Editing an antibody Fv against a Pseudomonas Arm DNA-binding domain-containing protein

The target is an Arm DNA-binding domain-containing protein from Pseudomonas, possibly just one domain of it: MGTRMPLTALQVKNAAPRERDYGLADGGGLFLWIRAAGGKSWRFRFRLDAKQSHISLGTVDKVTLAQARGGCARFRRRLLRSYYQ

The starting Fv, with heavy and light chains each numbered sequentially: VH: DVQLQESGPSLVKPSQTLSLTCSVTGDSITSDDWSWIRKFPGNRLEYMGYVGRSGNTYYNPSLKSRISITRDTSKNQYYLDLNSVTTEDTATYYCANDDLDYWGQGTLVTVSA VL: DIVLTQSPATLSVTPGNSVSLSCRASQSILHLLHWYQQKSHESPRLLIKYASTLESGIPSRFSGSGSGTDFTLSINSVETEDFGMYFCQQDMLINGTFGGGTKLEIK

Co-folded model of the target and the binder:
Amino acid sequence: MGTRMPLTALQVKNAAPRERDYGLADGGGLFLWIRAAGGKSWRFRFRLDAKQSHISLGTVDKVTLAQARGGCARFRRRLLRSYYQ
Amino acid sequence: DVQLQESGPSLVKPSQTLSLTCSVTGDSITSDDWSWIRKFPGNRLEYMGYVGRSGNTYYNPSLKSRISITRDTSKNQYYLDLNSVTTEDTATYYCANDDLDYWGQGTLVTVSA
Amino acid sequence: DIVLTQSPATLSVTPGNSVSLSCRASQSILHLLHWYQQKSHESPRLLIKYASTLESGIPSRFSGSGSGTDFTLSINSVETEDFGMYFCQQDMLINGTFGGGTKLEIK
């Protein structure tokens, strides 16, 4: 388990573009992706069949931090169920 | 087995709030996430949102913050409120569990003056 | 946003024949696709979960296949109770979209 602190809503709001695209981790595979061009989106990184994969959970203007966390937890439960069916 | 039942008015006037109740039996409302889905005339289904087991919510952006989903764990019920309705909100409304394998029977709500 | 496109919109079939219904996703949804049946005046009924897993209580003439973007629901030897609407649904994204549906009707 990492020692990273979870994001706050203020950190999400204030995350500014940099020279390159970058990410800020929230924990559990959820991270905020900030494009150099200025857009911000939620991404979830996970492992499937020993390979690392990711999905987009939507942009910050459509999905709040709380919704992204809930969505990530829900997605993880559904993925786990599909694996053990 | 989980059973769900929608209740509420079948007719709502434009600009009013549409309010529905889903009563859940056979499982505690705190053990799952709970959804609202609607079916428009013409057979189009729209996922409206959910209230999660920890009380967190998700709302379809297409509803533009008009939607609120809440719950009352002591009554084992959860609720849909849809504000400022128009005739385009006429639909059959369903409650369902997270996996969408248990559905209520549906309630037709008509929005008309 | 993920768009699910179902085809054909209407499929006419004589009972006893077999059919296949298509659902295509605008981006990969892995195997996180589900199939529902809805008959007139009934609630949707889950048929197939996770692309290919038959839901308990569903007749074995129903089957599902595909992954990624291209999915198929097959009905072997259609029976008269099978006529109605069929929807695919993805739950990879938080907003769980449905396809536009395929109407299965008697030829």

All structures and outcomes here are computed predictions, and none has been tested by experiment.

The first mutant, heavy G52->E in CDR-H2, ranks about the same as the starting design. The glycine has no steady contact with the target, whereas the glutamate forms a salt bridge with target R77. Neighboring heavy R53 loses its packing on that arginine, along with the close approach of their positive charges. Elsewhere, light L30 gains packing on target F75 and heavy D98 loses packing on target R74. The gains and losses may offset each other, and the starting design remains the reference.

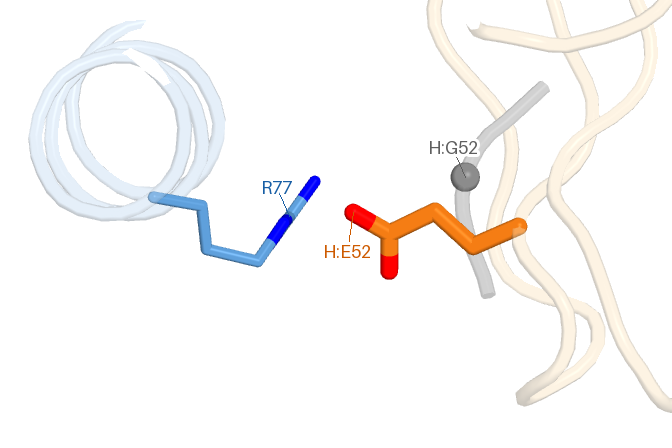
Heavy G52->E beside target R77, with the old side chain in gray, the new one in orange and target residues in blue. Dashes in these pictures mark polar contacts in a single prediction; the discussion ignores those that don't recur across predictions.

Heavy D98->N + light D91->E is predicted to be harmful. In the reference, heavy D98 in CDR-H3 forms salt bridges with target R74, R78 and R81, while light D91 in CDR-L3 pairs with target R78. One edit removes a negative charge facing this arginine-rich helix, and the other lengthens an acidic side chain. Either could upset the pairing, but the mutant cannot be placed reliably on the target and the effects cannot be separated. Neither edit is kept.

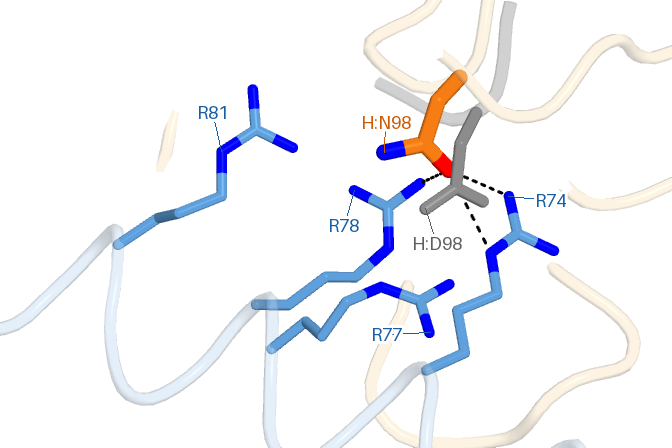
Heavy D98->N with target R74, R77, R78 and R81.

Heavy D99->W in CDR-H3 ranks worse and is dropped. The aspartate forms salt bridges with target R78 and R81, which a bulky, neutral tryptophan cannot make. Lost charge pairing is a plausible cause, although the modelled complex is too uncertain to show where the ring goes.

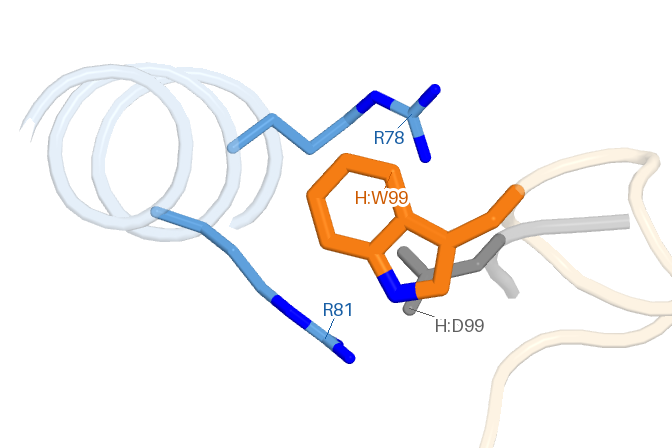
Heavy D99->W with target R78 and R81.

Heavy R53->D + heavy N56->S, both in CDR-H2, is expected to hurt. Heavy R53 packs against target R77 and lies near the like charges of target R77 and R81, while heavy N56 only grazes target G70. Charge alone would seem to favor the aspartate, so the old contacts do not readily explain the result, and no dependable new arrangement emerges. Either edit could be responsible, and the reference stands.

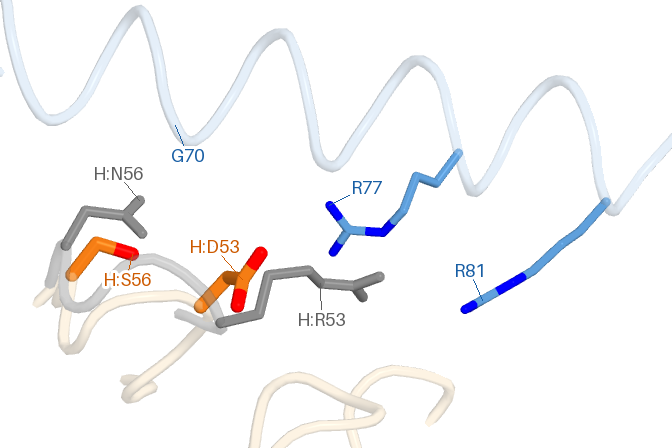
Heavy R53->D + heavy N56->S with target G70, R77 and R81.

Light I94->N in CDR-L3 is predicted to be tolerated, ranking about level with the reference. The isoleucine rests against target G71, where the absence of a side chain leaves the helix surface accessible. The polar asparagine only brushes target G71 and R74, while light M92 gains packing on target F75. The isoleucine's contact appears dispensable or compensated for. The edit is not carried forward.

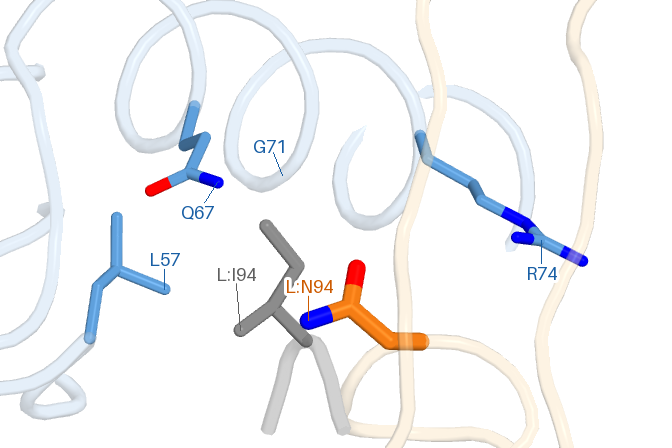
Light I94->N with target L57, Q67, G71 and R74.

Light L93->F, one position earlier in the loop, is predicted to be damaging. The leucine makes only glancing contact with target S56, L57 and R74, so there is little direct interaction to lose. A larger, more rigid ring might crowd the site or alter the loop, but with no trustworthy placement of the mutant this remains a guess. The leucine stays.

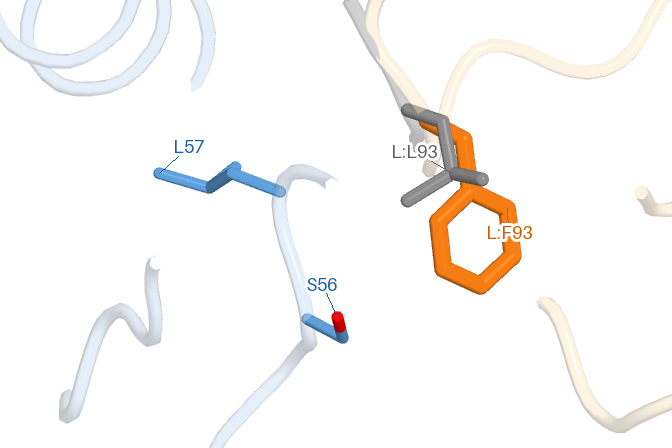
Light L93->F, laid onto the reference pose, with target S56 and L57.

Light Y50->S in CDR-L2 is predicted to be harmless, though it brings no gain. The tyrosine lies against target R81, S82 and Q85 and hydrogen bonds to the backbone of target R78. The much smaller serine scarcely reaches target S82. Heavy Y47 gains a hydrogen bond to target R74, which may compensate, but the contacts do not fully explain why losing the ring costs so little. The reference keeps its tyrosine.

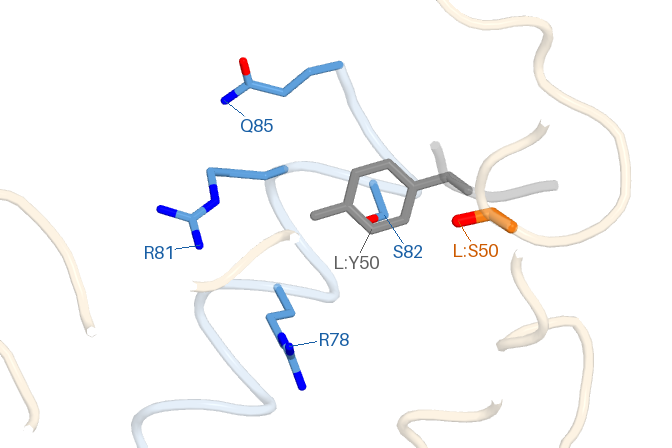
Light Y50->S with target R78, R81, S82 and Q85.

With heavy D33->Y in CDR-H1, the ranking is essentially unchanged. A salt bridge with target R77 gives way to packing against target R74 and R77, whose long side chains can lie along an aromatic ring. Adjacent heavy D32 takes over the salt bridge, and heavy Y47 hydrogen bonds to target R74. Having a second acid nearby probably cushions the edit, which is not adopted.

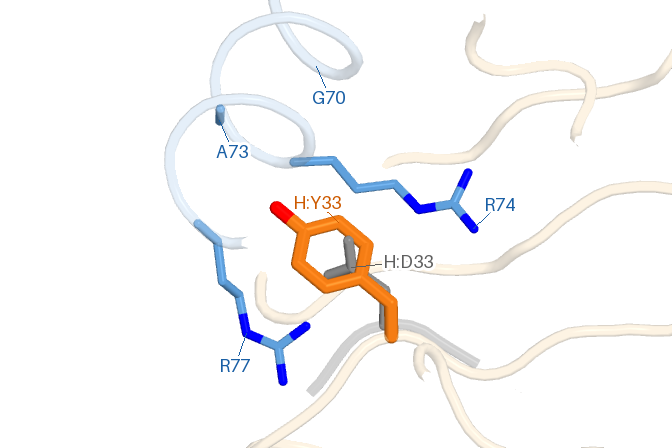
Heavy D33->Y with target G70, A73, R74 and R77.

Light L30->F + light I94->L ranks far better and becomes the reference. In CDR-L1, light L30 contacts target F46 and L48. The phenylalanine keeps these and also reaches target I55, F75 and L79, spanning a hydrophobic patch where the strands meet the helix. Light L94 keeps the contact with target G71 and adds target Q67. Light L32 and Y50 gain packing on target R78, while the heavy chain loses some contacts, including the salt bridge from heavy D33 to target R77. Fuller coverage of the nonpolar patch is a plausible reason for the gain, but the edits arrive together and neither can take sole credit.

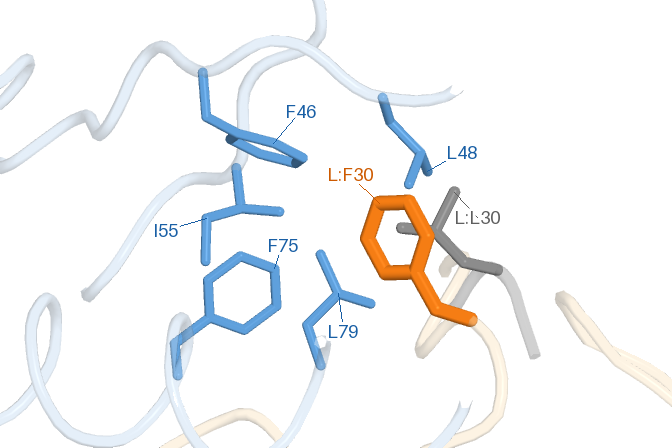
Light L30->F with target F46, L48, I55, F75 and L79.

Light H31->R in CDR-L1 is predicted to be helpful. In the current reference the histidine has only marginal contact with target S82, whereas the arginine hydrogen bonds to that residue's backbone. Heavy Y50 regains packing on target R74, and light D91 gains a backbone hydrogen bond to target R78 while losing a salt bridge with target R74. The longer reach of arginine may suit this end of the helix despite the target's positive charge. The edit joins the reference.

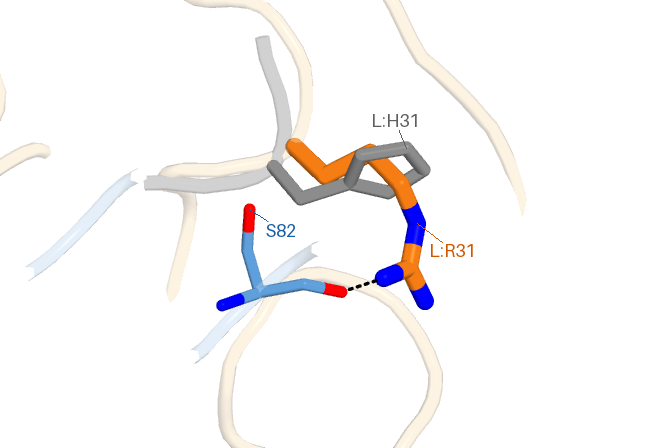
Light H31->R with target S82.

Light D91->F in CDR-L3 is predicted to be very damaging and is discarded. The phenylalanine preserves both the packing on target R78 and the backbone hydrogen bond to it, but the salt bridge is gone. Heavy D33 regains its pairing with target R77, and heavy R53 comes close to the like charge of target R81. The likeliest reading is that target R78 needs a countercharge here, which packing does not replace.

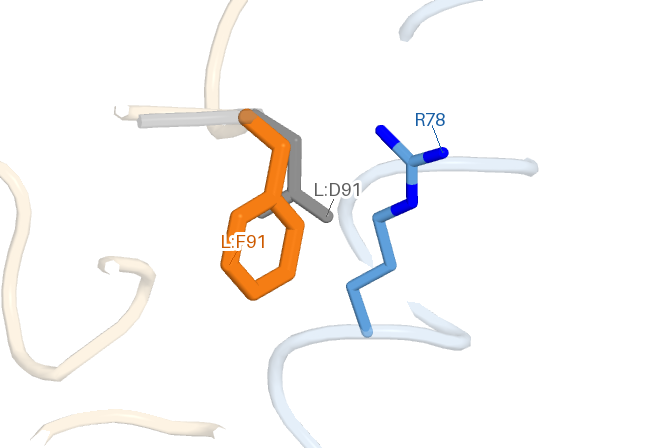
Light D91->F with target R78.

Light F30->P ranks far worse. The phenylalanine's broad contact with target F46, L48, I55, F75 and L79 shrinks to a faint touch on target L48. Proline is too compact to span the patch, and its constrained backbone may also reshape CDR-L1. This single edit supports an important role for light F30, though it does not apportion the earlier gain between light F30 and L94. The reference is unchanged.

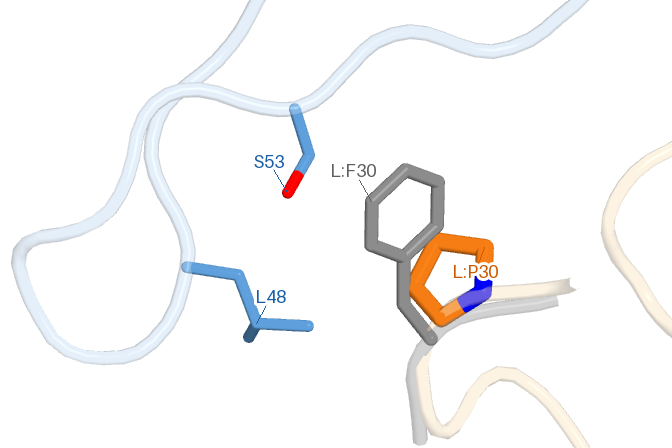
Light F30->P with target L48 and S53, the old binder laid onto the new pose.

Heavy G52->E, now made on a reference carrying light F30, R31 and L94, is predicted to be advantageous and is kept. The glycine again has no stable contact, and this time the glutamate merely skims target G70, G71 and R74 without a salt bridge. Heavy D33 pairs with target R77, light L94 gains packing on target L57, and heavy P61 leaves target K62. The benefit may come from these shifts or from longer-range attraction to the basic helix. The same edit makes no difference in the starting design, so its value depends on the rest of the binder.

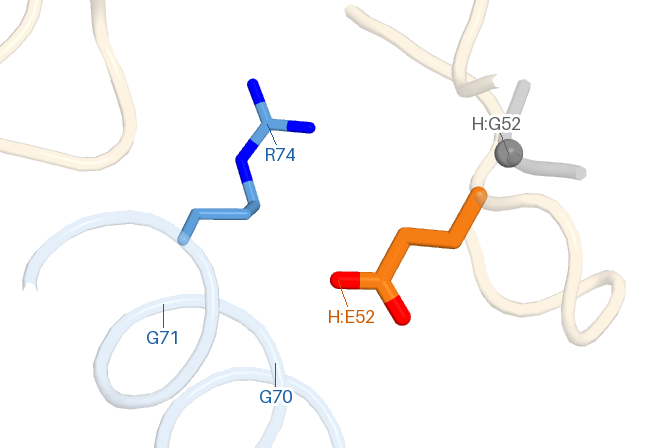
Heavy G52->E with target G70, G71 and R74.

Light D91->F, repeated with heavy E52 in place, is expected to hurt, though less severely than before. Once more the packing and backbone hydrogen bond with target R78 survive while the salt bridge disappears. An extra acid elsewhere in the interface apparently cannot fully replace this local pairing, and the aspartate stays.

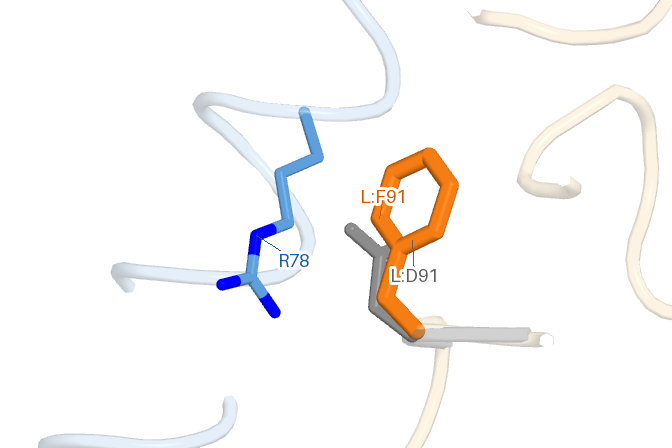
Light D91->F beside target R78.

Heavy Y50->N + light R31->P is predicted to be strongly harmful. Heavy Y50 in CDR-H2 lies against target R74, and the asparagine holds no lasting contact. Light R31, which in this reference rests on target Y83, gives way to a proline against target S82. Heavy D33 also loses its salt bridges with target R74 and R77, and new ones elsewhere, such as heavy D99 with target R78, do not rescue the mutant. Lost aromatic packing, a constrained CDR-L1 or both could be responsible. Neither edit is retained.

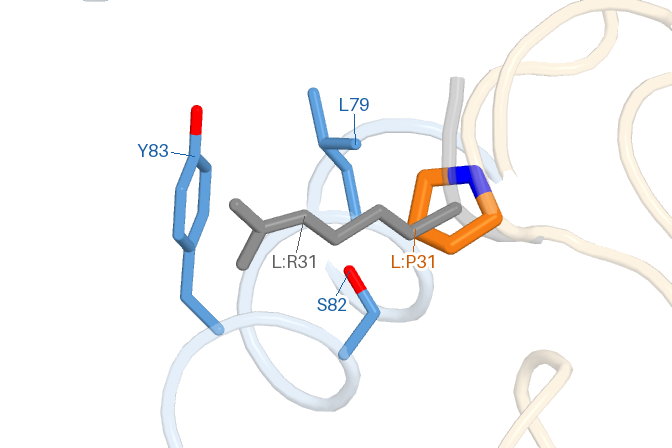
Light R31->P with target L79, S82 and Y83.

Heavy E52->S ranks worse, so the glutamate remains. Its slight contacts with target G70, G71 and R74 vanish with serine. The salt bridge from heavy D33 to target R77 and the packing of light L94 on target L57, both of which arrive with the glutamate, go too, while light L94 picks up target V63. This reversal suggests that heavy E52 acts indirectly in this background, by influencing how the Fv sits on the target.

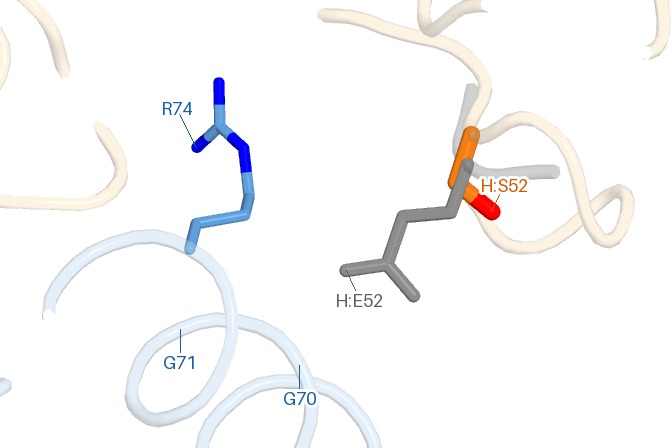
Heavy E52->S with target G70, G71 and R74.

Light G96->S in CDR-L3 is predicted to be neutral. Neither glycine nor serine makes a persistent contact with the target, and the loop seems to accommodate the small added side chain. The edit is not taken up.

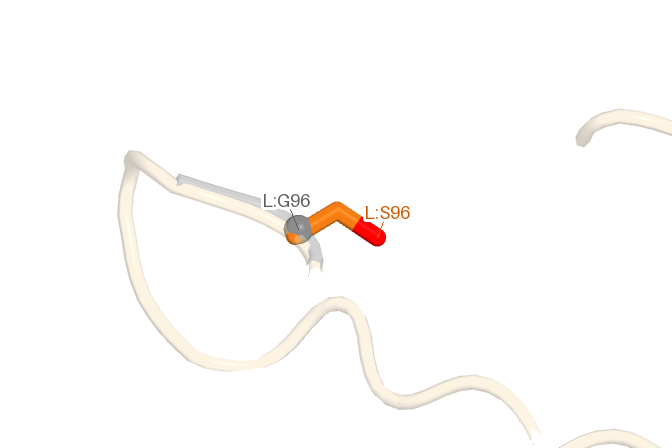
Light G96->S, with no target residue close enough to be drawn.

The best design overall carries heavy G52->E + light L30->F + light H31->R + light I94->L. It ranks far better than the starting design, and its interface is predicted with confidence.

Its sequences are: VH: DVQLQESGPSLVKPSQTLSLTCSVTGDSITSDDWSWIRKFPGNRLEYMGYVERSGNTYYNPSLKSRISITRDTSKNQYYLDLNSVTTEDTATYYCANDDLDYWGQGTLVTVSA VL: DIVLTQSPATLSVTPGNSVSLSCRASQSIFRLLHWYQQKSHESPRLLIKYASTLESGIPSRFSGSGSGTDFTLSINSVETEDFGMYFCQQDMLLNGTFGGGTKLEIK

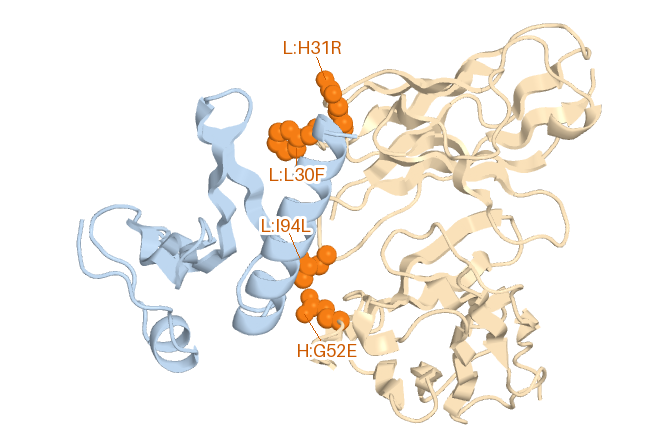
The whole final complex, with the target in pale blue, the binder in pale orange and the side chains that differ from the start as orange spheres.

The predictions favor a binder that covers the target's hydrophobic patch and meets its arginine-rich helix with acids. An aromatic ring at light 30 spans target F46, L48, I55, F75 and L79. Nonpolar light L32, M92, L93 and L94 extend that surface over target I55, L57, G71 and F75. Along the helix, light D91 pairs with target R78, heavy D98 with target R74, R77 and R78, heavy D99 with target R81, and heavy D33 with target R74 and R77. Of these, the aspartate at light 91 has the clearest support.

Around this core, the predictions favor arginine at light 31, near target S82 and Y83, and glutamate at heavy 52 once the light chain edits are present. Heavy 33, light 50 and light 94 each tolerate a quite different side chain, at least in the starting design.

The edits to avoid are proline at light 30, phenylalanine at light 93, and a neutral aromatic in place of the aspartate at light 91 or heavy 99. Heavy Y50, R53 and D98 are also safer left alone, and proline kept out of light 31, although that evidence comes only from paired edits. Negative charge is not favored everywhere on this basic target, and its predicted value depends on where it sits and what surrounds it.